The target is the ribonuclease VapC from Niveispirillum, a member of a family of bacterial toxins that cut RNA. The binding site spans two largely helical stretches, where exposed hydrophobic side chains lie among charged ones, and includes a short loop.

Target sequence: MIVLDTNVLSALMAAKRNPGIVAWADRFRVEDFWTTTINIFELRHGIERVKDAVRRADLDAMYKRVIPAMIGDRLLLVDEVSAHASAVLKARREKDGIVQEIRDTLIAGICVVHGATLATRNVRHFADAGVQLVDPWDEAANT

The starting design was a 72-residue minibinder with two helices: EEGALFIFLLIVAIIIALERYIKYLKKKKEESGDEDLDKKIEEGEKAKEDLDKLAKKYKKKMRERSKERKNQ

Predicted structure:
Amino acid sequence: MIVLDTNVLSALMAAKRNPGIVAWADRFRVEDFWTTTINIFELRHGIERVKDAVRRADLDAMYKRVIPAMIGDRLLLVDEVSAHASAVLKARREKDGIVQEIRDTLIAGICVVHGATLATRNVRHFADAGVQLVDPWDEAANT
Amino acid sequence: EEGALFIFLLIVAIIIALERYIKYLKKKKEESGDEDLDKKIEEGEKAKEDLDKLAKKYKKKMRERSKERKNQ
């Protein structure tokens, strides 16, 4: 189970500009790819705020073809168990003086509950969160 | 293994660009009445149909590759 963060999903929607990320993703089974409803919110919000109507329409069309093909129904929710795990994580990181963005904390909690690996460019946002991490940009660059 | 995912994603990007081009031609035809644009629109729609078939082929290859790895 590999949870794709918003930056990874965005890169897959822009494959020509991100061939190394697509090559990294192509190493796995399509069934291994999950994401969260938080990541969908971030991706959709990013699309909806694009000022250029032509570019916004192109991104919407890309989303509607790519996300069902790669993710399908493999969406993880912020449920009671994940919310609890996120709250525990948030309290511990506060005691350590770590500034946390709530969306990142919730994503981390979801990944912990499911024993998932999080694929993200922002590995330091999740440092010491008890989440297995992979940075596809680091792996694509470090061959 | 093949770069089936990359090819699929590239084909989808081309389809989207082609859809925008066809929409532009249809709008230009409405404004001008130029019937020579009908041929270009038809050619564009045929190309999109062929690309849709190719995208489905590579989407299937992605899933077949996944099943192959699972069975190993």

All structures and binding effects described here were computed, not measured.

The first design combined V12Q and A13L. Binder Val12 had packed against target Met62 and Arg65, while Ala13 only grazed that methionine. Predicted binding was essentially unchanged, so the starting design remained the current lead. Gln12 kept the packing and hydrogen-bonded to target Arg65, and Leu13 reached target Lys16, but the added contacts brought no net benefit.

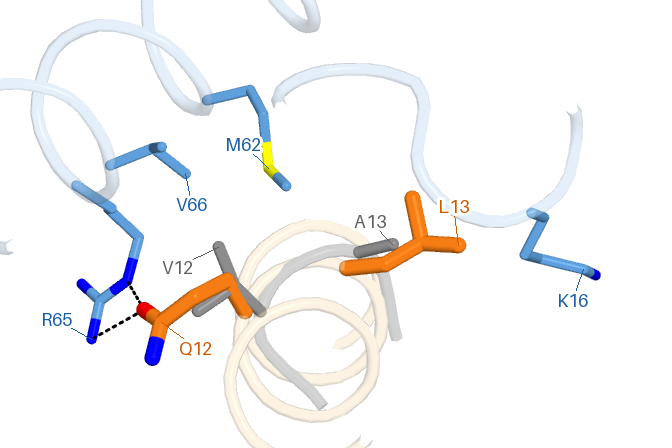
V12Q and A13L near target Lys16, Met62, Arg65 and Val66, with old side chains in gray, new ones in orange and target residues in blue. Here and below, any dashes link polar atoms that lie close in one sampled model; some don't hold up in repeat predictions, and the text doesn't count them.

Next came A55E and S66D. Binder Ala55 had no steady contact; Ser66 lay against target Arg29 and hydrogen-bonded to the Val30 backbone. The calculation strongly favored the pair, which became the current lead. Glu55 formed a salt bridge with target Arg65, and Asp66 added packing on Val30 and Glu31 and a hydrogen bond to the Glu31 backbone. Carboxylates accept hydrogen bonds well from backbone amides, perhaps offsetting repulsion from Glu31, though either change could explain the gain.

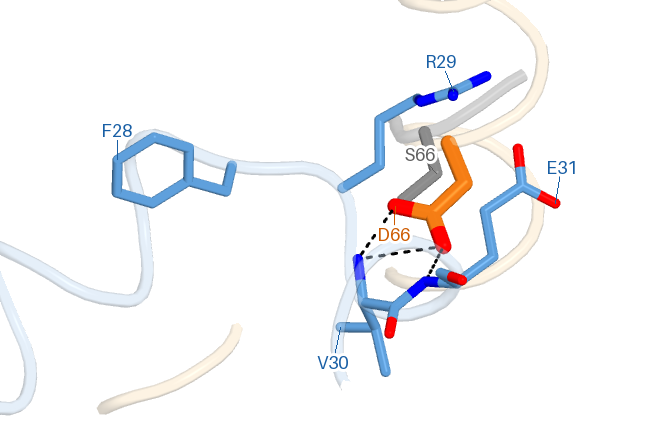
S66D beside target Phe28, Arg29, Val30 and Glu31.

G3M and L9E altered binder Gly3, whose backbone hydrogen-bonded to target Asp26, and Leu9, which nestled among target Leu12, Ala15, Val22 and Val66. Predicted binding was far weaker, and no reliable bound arrangement emerged. Burying a charge in that hydrophobic pocket is the likeliest cause, although G3M may have contributed.

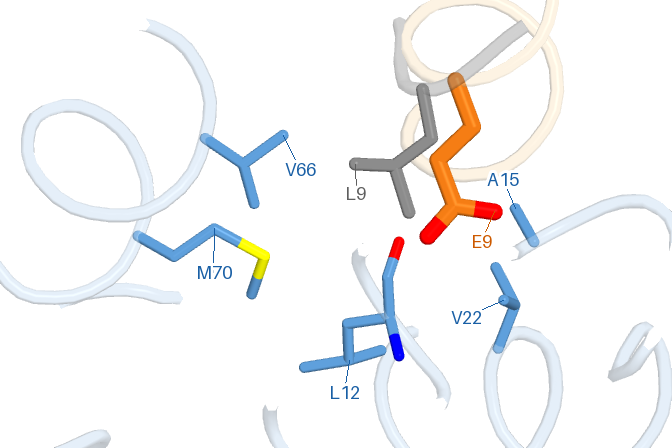
L9E, overlaid on the earlier design's pose, among target Leu12, Ala15, Val22, Val66 and Met70.

A13N and D66W replaced the binder's lightly touching Ala13 and the aspartate bonded to the target's Val30 and Glu31 backbone. Together they were predicted to be very harmful. Asn13 packed on target Met62, but Trp66 retained only the Arg29 contact, probably because a bulky ring cannot replace a small hydrogen-bond acceptor.

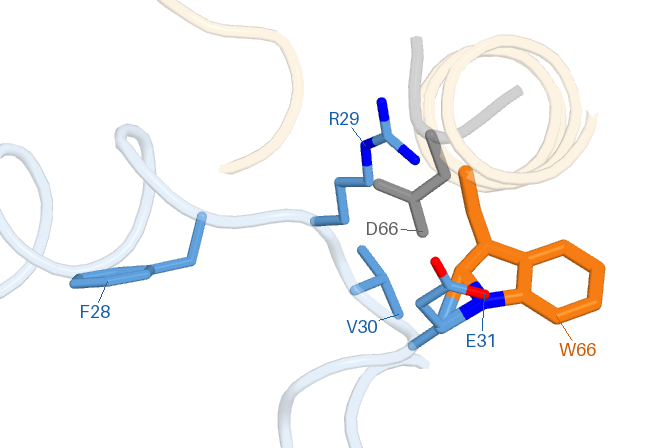
D66W beside target Phe28, Arg29, Val30 and Glu31.

Another design paired F6N with R65Q. Binder Phe6 covered target Ala15, Pro19 and Val22, while binder Arg65 formed a salt bridge with Asp26 and hydrogen-bonded to the Asp26 and Phe28 backbone. The calculation disfavored this design. Asn6 touched only Val22 and Gln65 had no steady partner, suggesting that both hydrophobic coverage and charge pairing suffered.

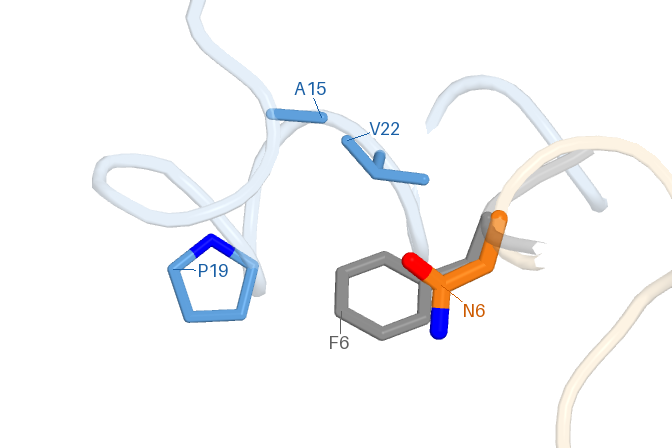
F6N against target Ala15, Pro19 and Val22.

F6L and D66S revisited the binder's ring over target Pro19 and its aspartate beside Glu31. Predicted binding weakened. Leu6, although hydrophobic, reached only Val22. Ser66 still hydrogen-bonded to the target's Val30 backbone and to Glu31, but lost the Glu31 backbone bond and some packing. Either loss could account for the result.

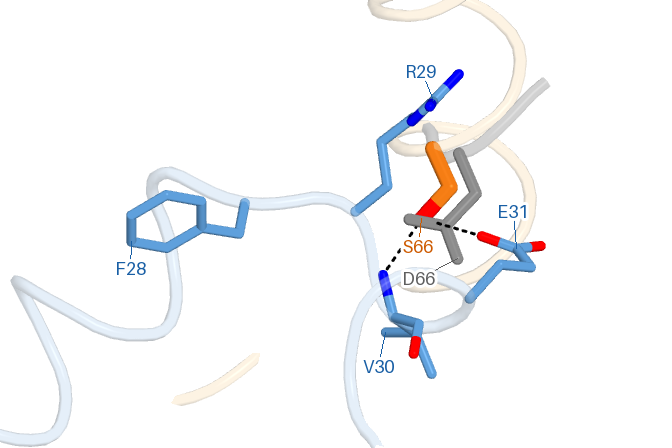
D66S beside target Phe28, Arg29, Val30 and Glu31.

With I15E and D66I, the changes fell on binder Ile15, which brushed target Arg65, and again on the backbone-binding Asp66. The combination was predicted to be harmful. Glu15 gained a salt bridge to that arginine, and Ile66 packed on target Phe28, Arg29 and Val30. These gains apparently could not make up for the lost backbone hydrogen bonds.

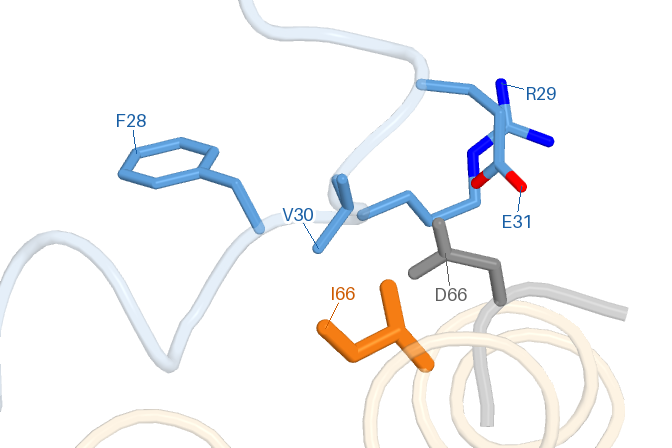
D66I beside target Phe28, Arg29, Val30 and Glu31.

L5Y and R69K followed. Binder Leu5 packed on target Val22, Ala25, Asp26 and Met70; Arg69 lay on Arg29 and hydrogen-bonded to the Asp26 and Phe28 backbone. Predicted binding came out weaker. Tyr5 left Val22 but reached target Phe28, Val30 and Phe33, adding backbone hydrogen bonds, while Lys69 bonded to the Asp26 and Arg27 backbone. Binder Asp66 lost its Glu31 backbone bond, but the contacts do not clearly explain the decline.

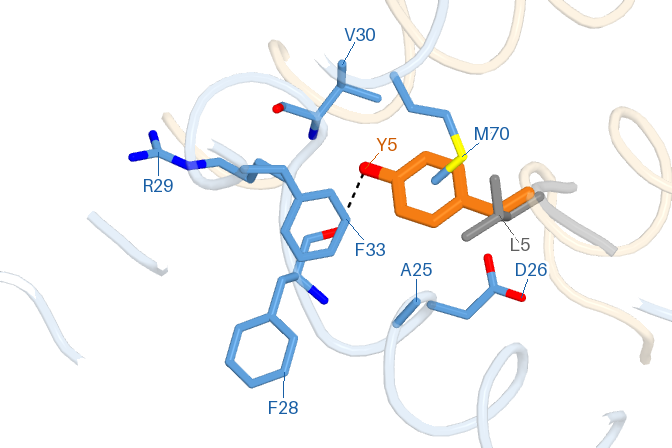
L5Y among target Ala25, Asp26, Phe28, Arg29, Val30, Phe33 and Met70.

R65N and R69K replaced both binder arginines that gripped the target backbone at Asp26 and Phe28. The pair was disfavored by the calculation. Lys69 preserved the arginine's contacts, whereas Asn65 held none steadily. That points to position 65, where a short, neutral side chain cannot supply the salt bridge to Asp26.

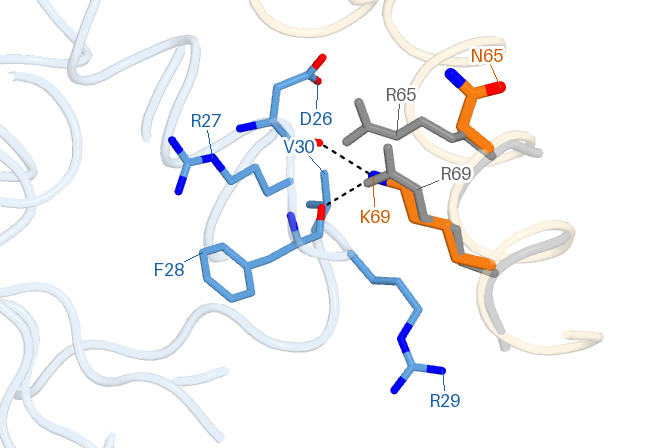
R65N and R69K near target Asp26, Arg27, Phe28, Arg29 and Val30.

A13D and I16V changed binder Ala13, at the fringe of target Met62, and Ile16, which rested on target Asp58, Ala61 and Met62. They were predicted to be harmless but no improvement, and were not kept. Asp13 formed a salt bridge with target Lys16, and Val16 held all of isoleucine's partners, suggesting that a slightly smaller branched residue suffices.

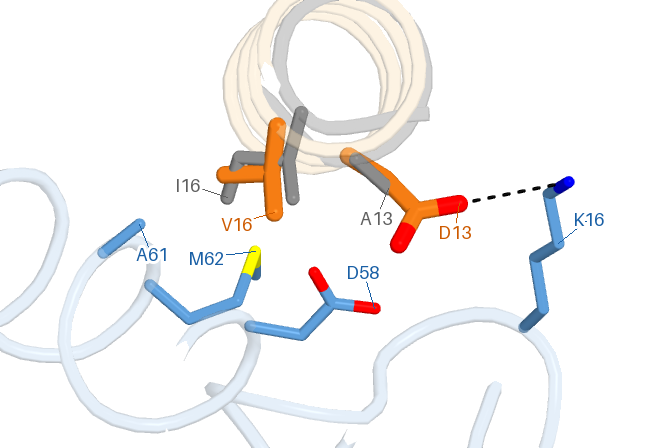
A13D and I16V near target Lys16, Asp58, Ala61 and Met62.

I15N and I16A shortened two binder isoleucines, the first skimming target Arg65 and the second seated on Asp58, Ala61 and Met62. The result was weaker predicted binding. Asn15 packed on the arginine, but Ala16 made only glancing contacts, so a lone methyl group is probably too small here.

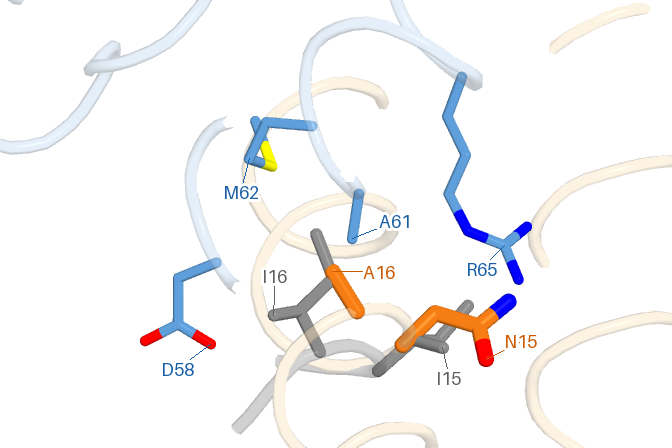
I15N and I16A near target Asp58, Ala61, Met62 and Arg65.

L9P and V12N replaced the binder's leucine in the hydrophobic pocket and its valine against target Met62 and Arg65. The calculation strongly disfavored them and gave no dependable pose. Proline likely both disrupted the helix and underfilled the pocket. Position 12 had tolerated polar glutamine, making asparagine the lesser suspect.

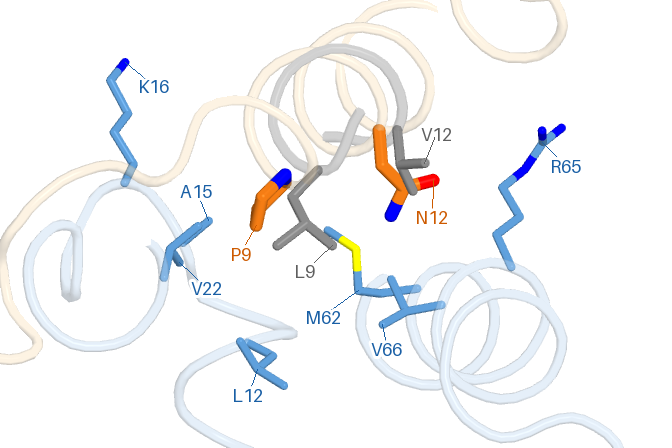
L9P and V12N, overlaid on the earlier design's pose, near target Leu12, Ala15, Lys16, Val22, Met62, Arg65 and Val66.

In the design with F6V and M62F, the replaced binder residues were Phe6, spanning target Ala15, Pro19 and Val22, and Met62, touching target Val30. Predicted binding fell. Val6 reached only Val22. Phe62 added target Ala69 and Met70, but binder Asp66 lost its hold on Val30, so the new ring may have displaced a useful neighbor.

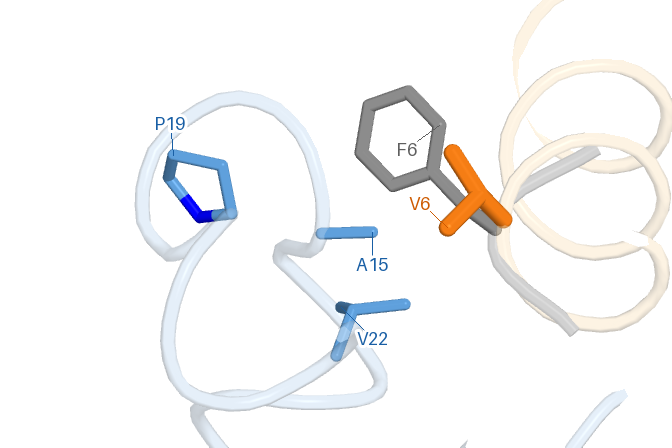
F6V against target Ala15, Pro19 and Val22.

L10E and R65Y changed binder Leu10, which grazed target Lys16, and binder Arg65, the partner of target Asp26. This design was predicted to bind more weakly. Glu10 found a salt bridge with target Arg17, but Tyr65 scarcely met Asp26. Like glutamine and asparagine, tyrosine lacks the positive charge that this position seems to need.

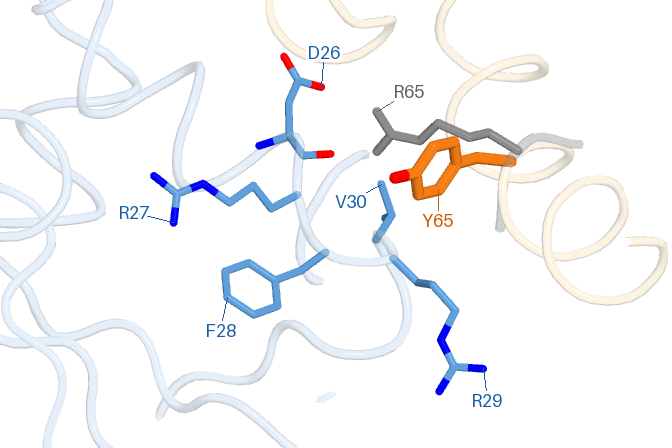
R65Y near target Asp26, Arg27, Phe28, Arg29 and Val30.

L5I was then combined with I16V. Binder Leu5 sat on target Val22, Ala25, Asp26 and Met70, and Ile16 on Asp58, Ala61 and Met62. Predicted binding was stronger, and this design became the current lead. Ile5 traded Val22 for Val30, Val16 kept the same partners, and the backbone of binder Ala4 and Phe6 bonded to Asp26 in place of Gly3. The first helix may have seated better. The earlier neutral design containing I16V hints that L5I mattered more, but neither was tried alone.

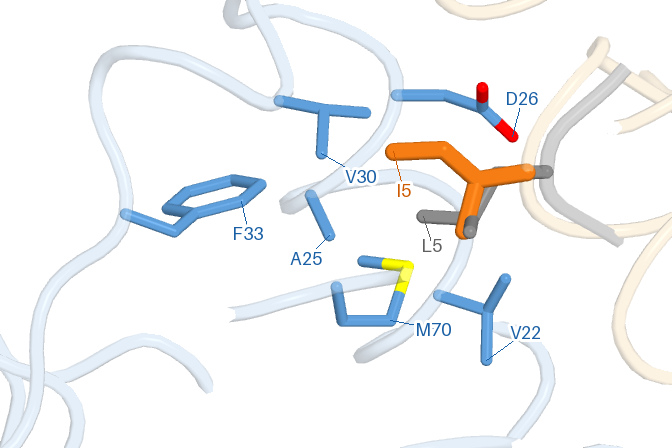
L5I among target Val22, Ala25, Asp26, Val30, Phe33 and Met70.

F6L and M62E replaced binder Phe6, now on target Pro19 and Val22, and binder Met62, on target Val30. The changes were predicted to be very harmful. Leu6 lost Pro19, Glu62 hardly reached Val30, and binder Arg65 lost its salt bridge and backbone bonds. The new carboxylate may have diverted that nearby arginine, compounding the poorer packing.

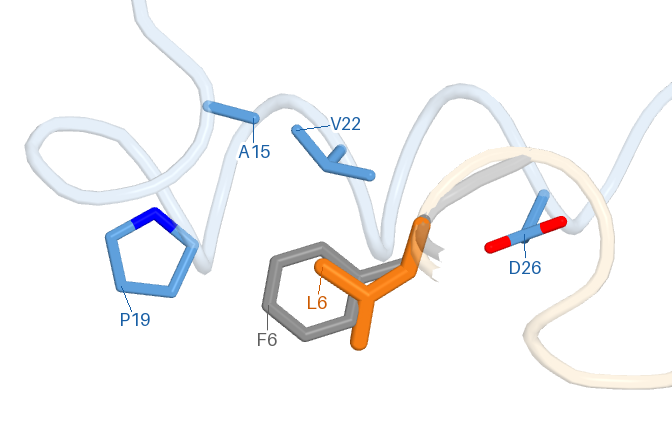
F6L near target Ala15, Pro19, Val22 and Asp26.

The best design overall carried L5I, I16V, A55E and S66D. Its predicted binding was far stronger than that of the starting design, with a confidently modelled interface.

Final sequence: EEGAIFIFLLIVAIIVALERYIKYLKKKKEESGDEDLDKKIEEGEKAKEDLDKLEKKYKKKMRERDKERKNQ

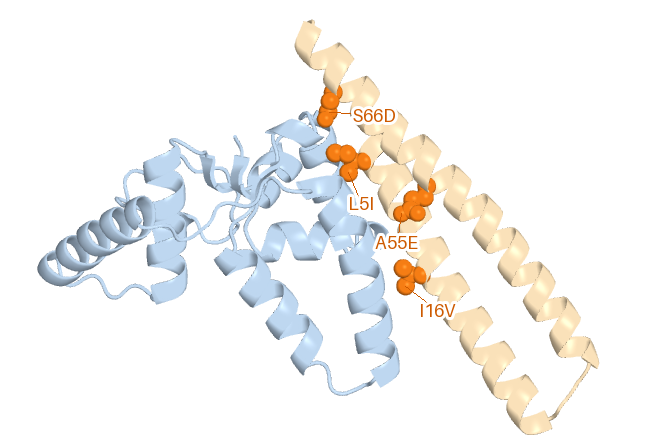
The final complex, with the target in pale blue, the binder in pale orange and side chains that differ from the start as orange spheres.

Although changes always came in pairs, the predictions favor a consistent pattern. On the binder's first helix, they favor isoleucine at 5 against target Val30 and Met70, phenylalanine at 6 over Pro19 and Val22, leucine at 9 in the hydrophobic pocket, and valine or isoleucine at 16. On the second helix, they favor methionine at 62, arginines at 65 and 69 along the target backbone from Asp26 to Phe28, and aspartate at 66 against the Val30 and Glu31 backbone. Acidic binder residues at 19, 52 and 55 complement target Arg65, and binder Arg20 pairs with Asp58.

The predictions argue against charge or proline at 9, smaller side chains at 6, alanine at 16, acid at 62, neutral residues at 65 and hydrophobic ones at 66. Extra peripheral salt bridges did not make up for losing the central contacts.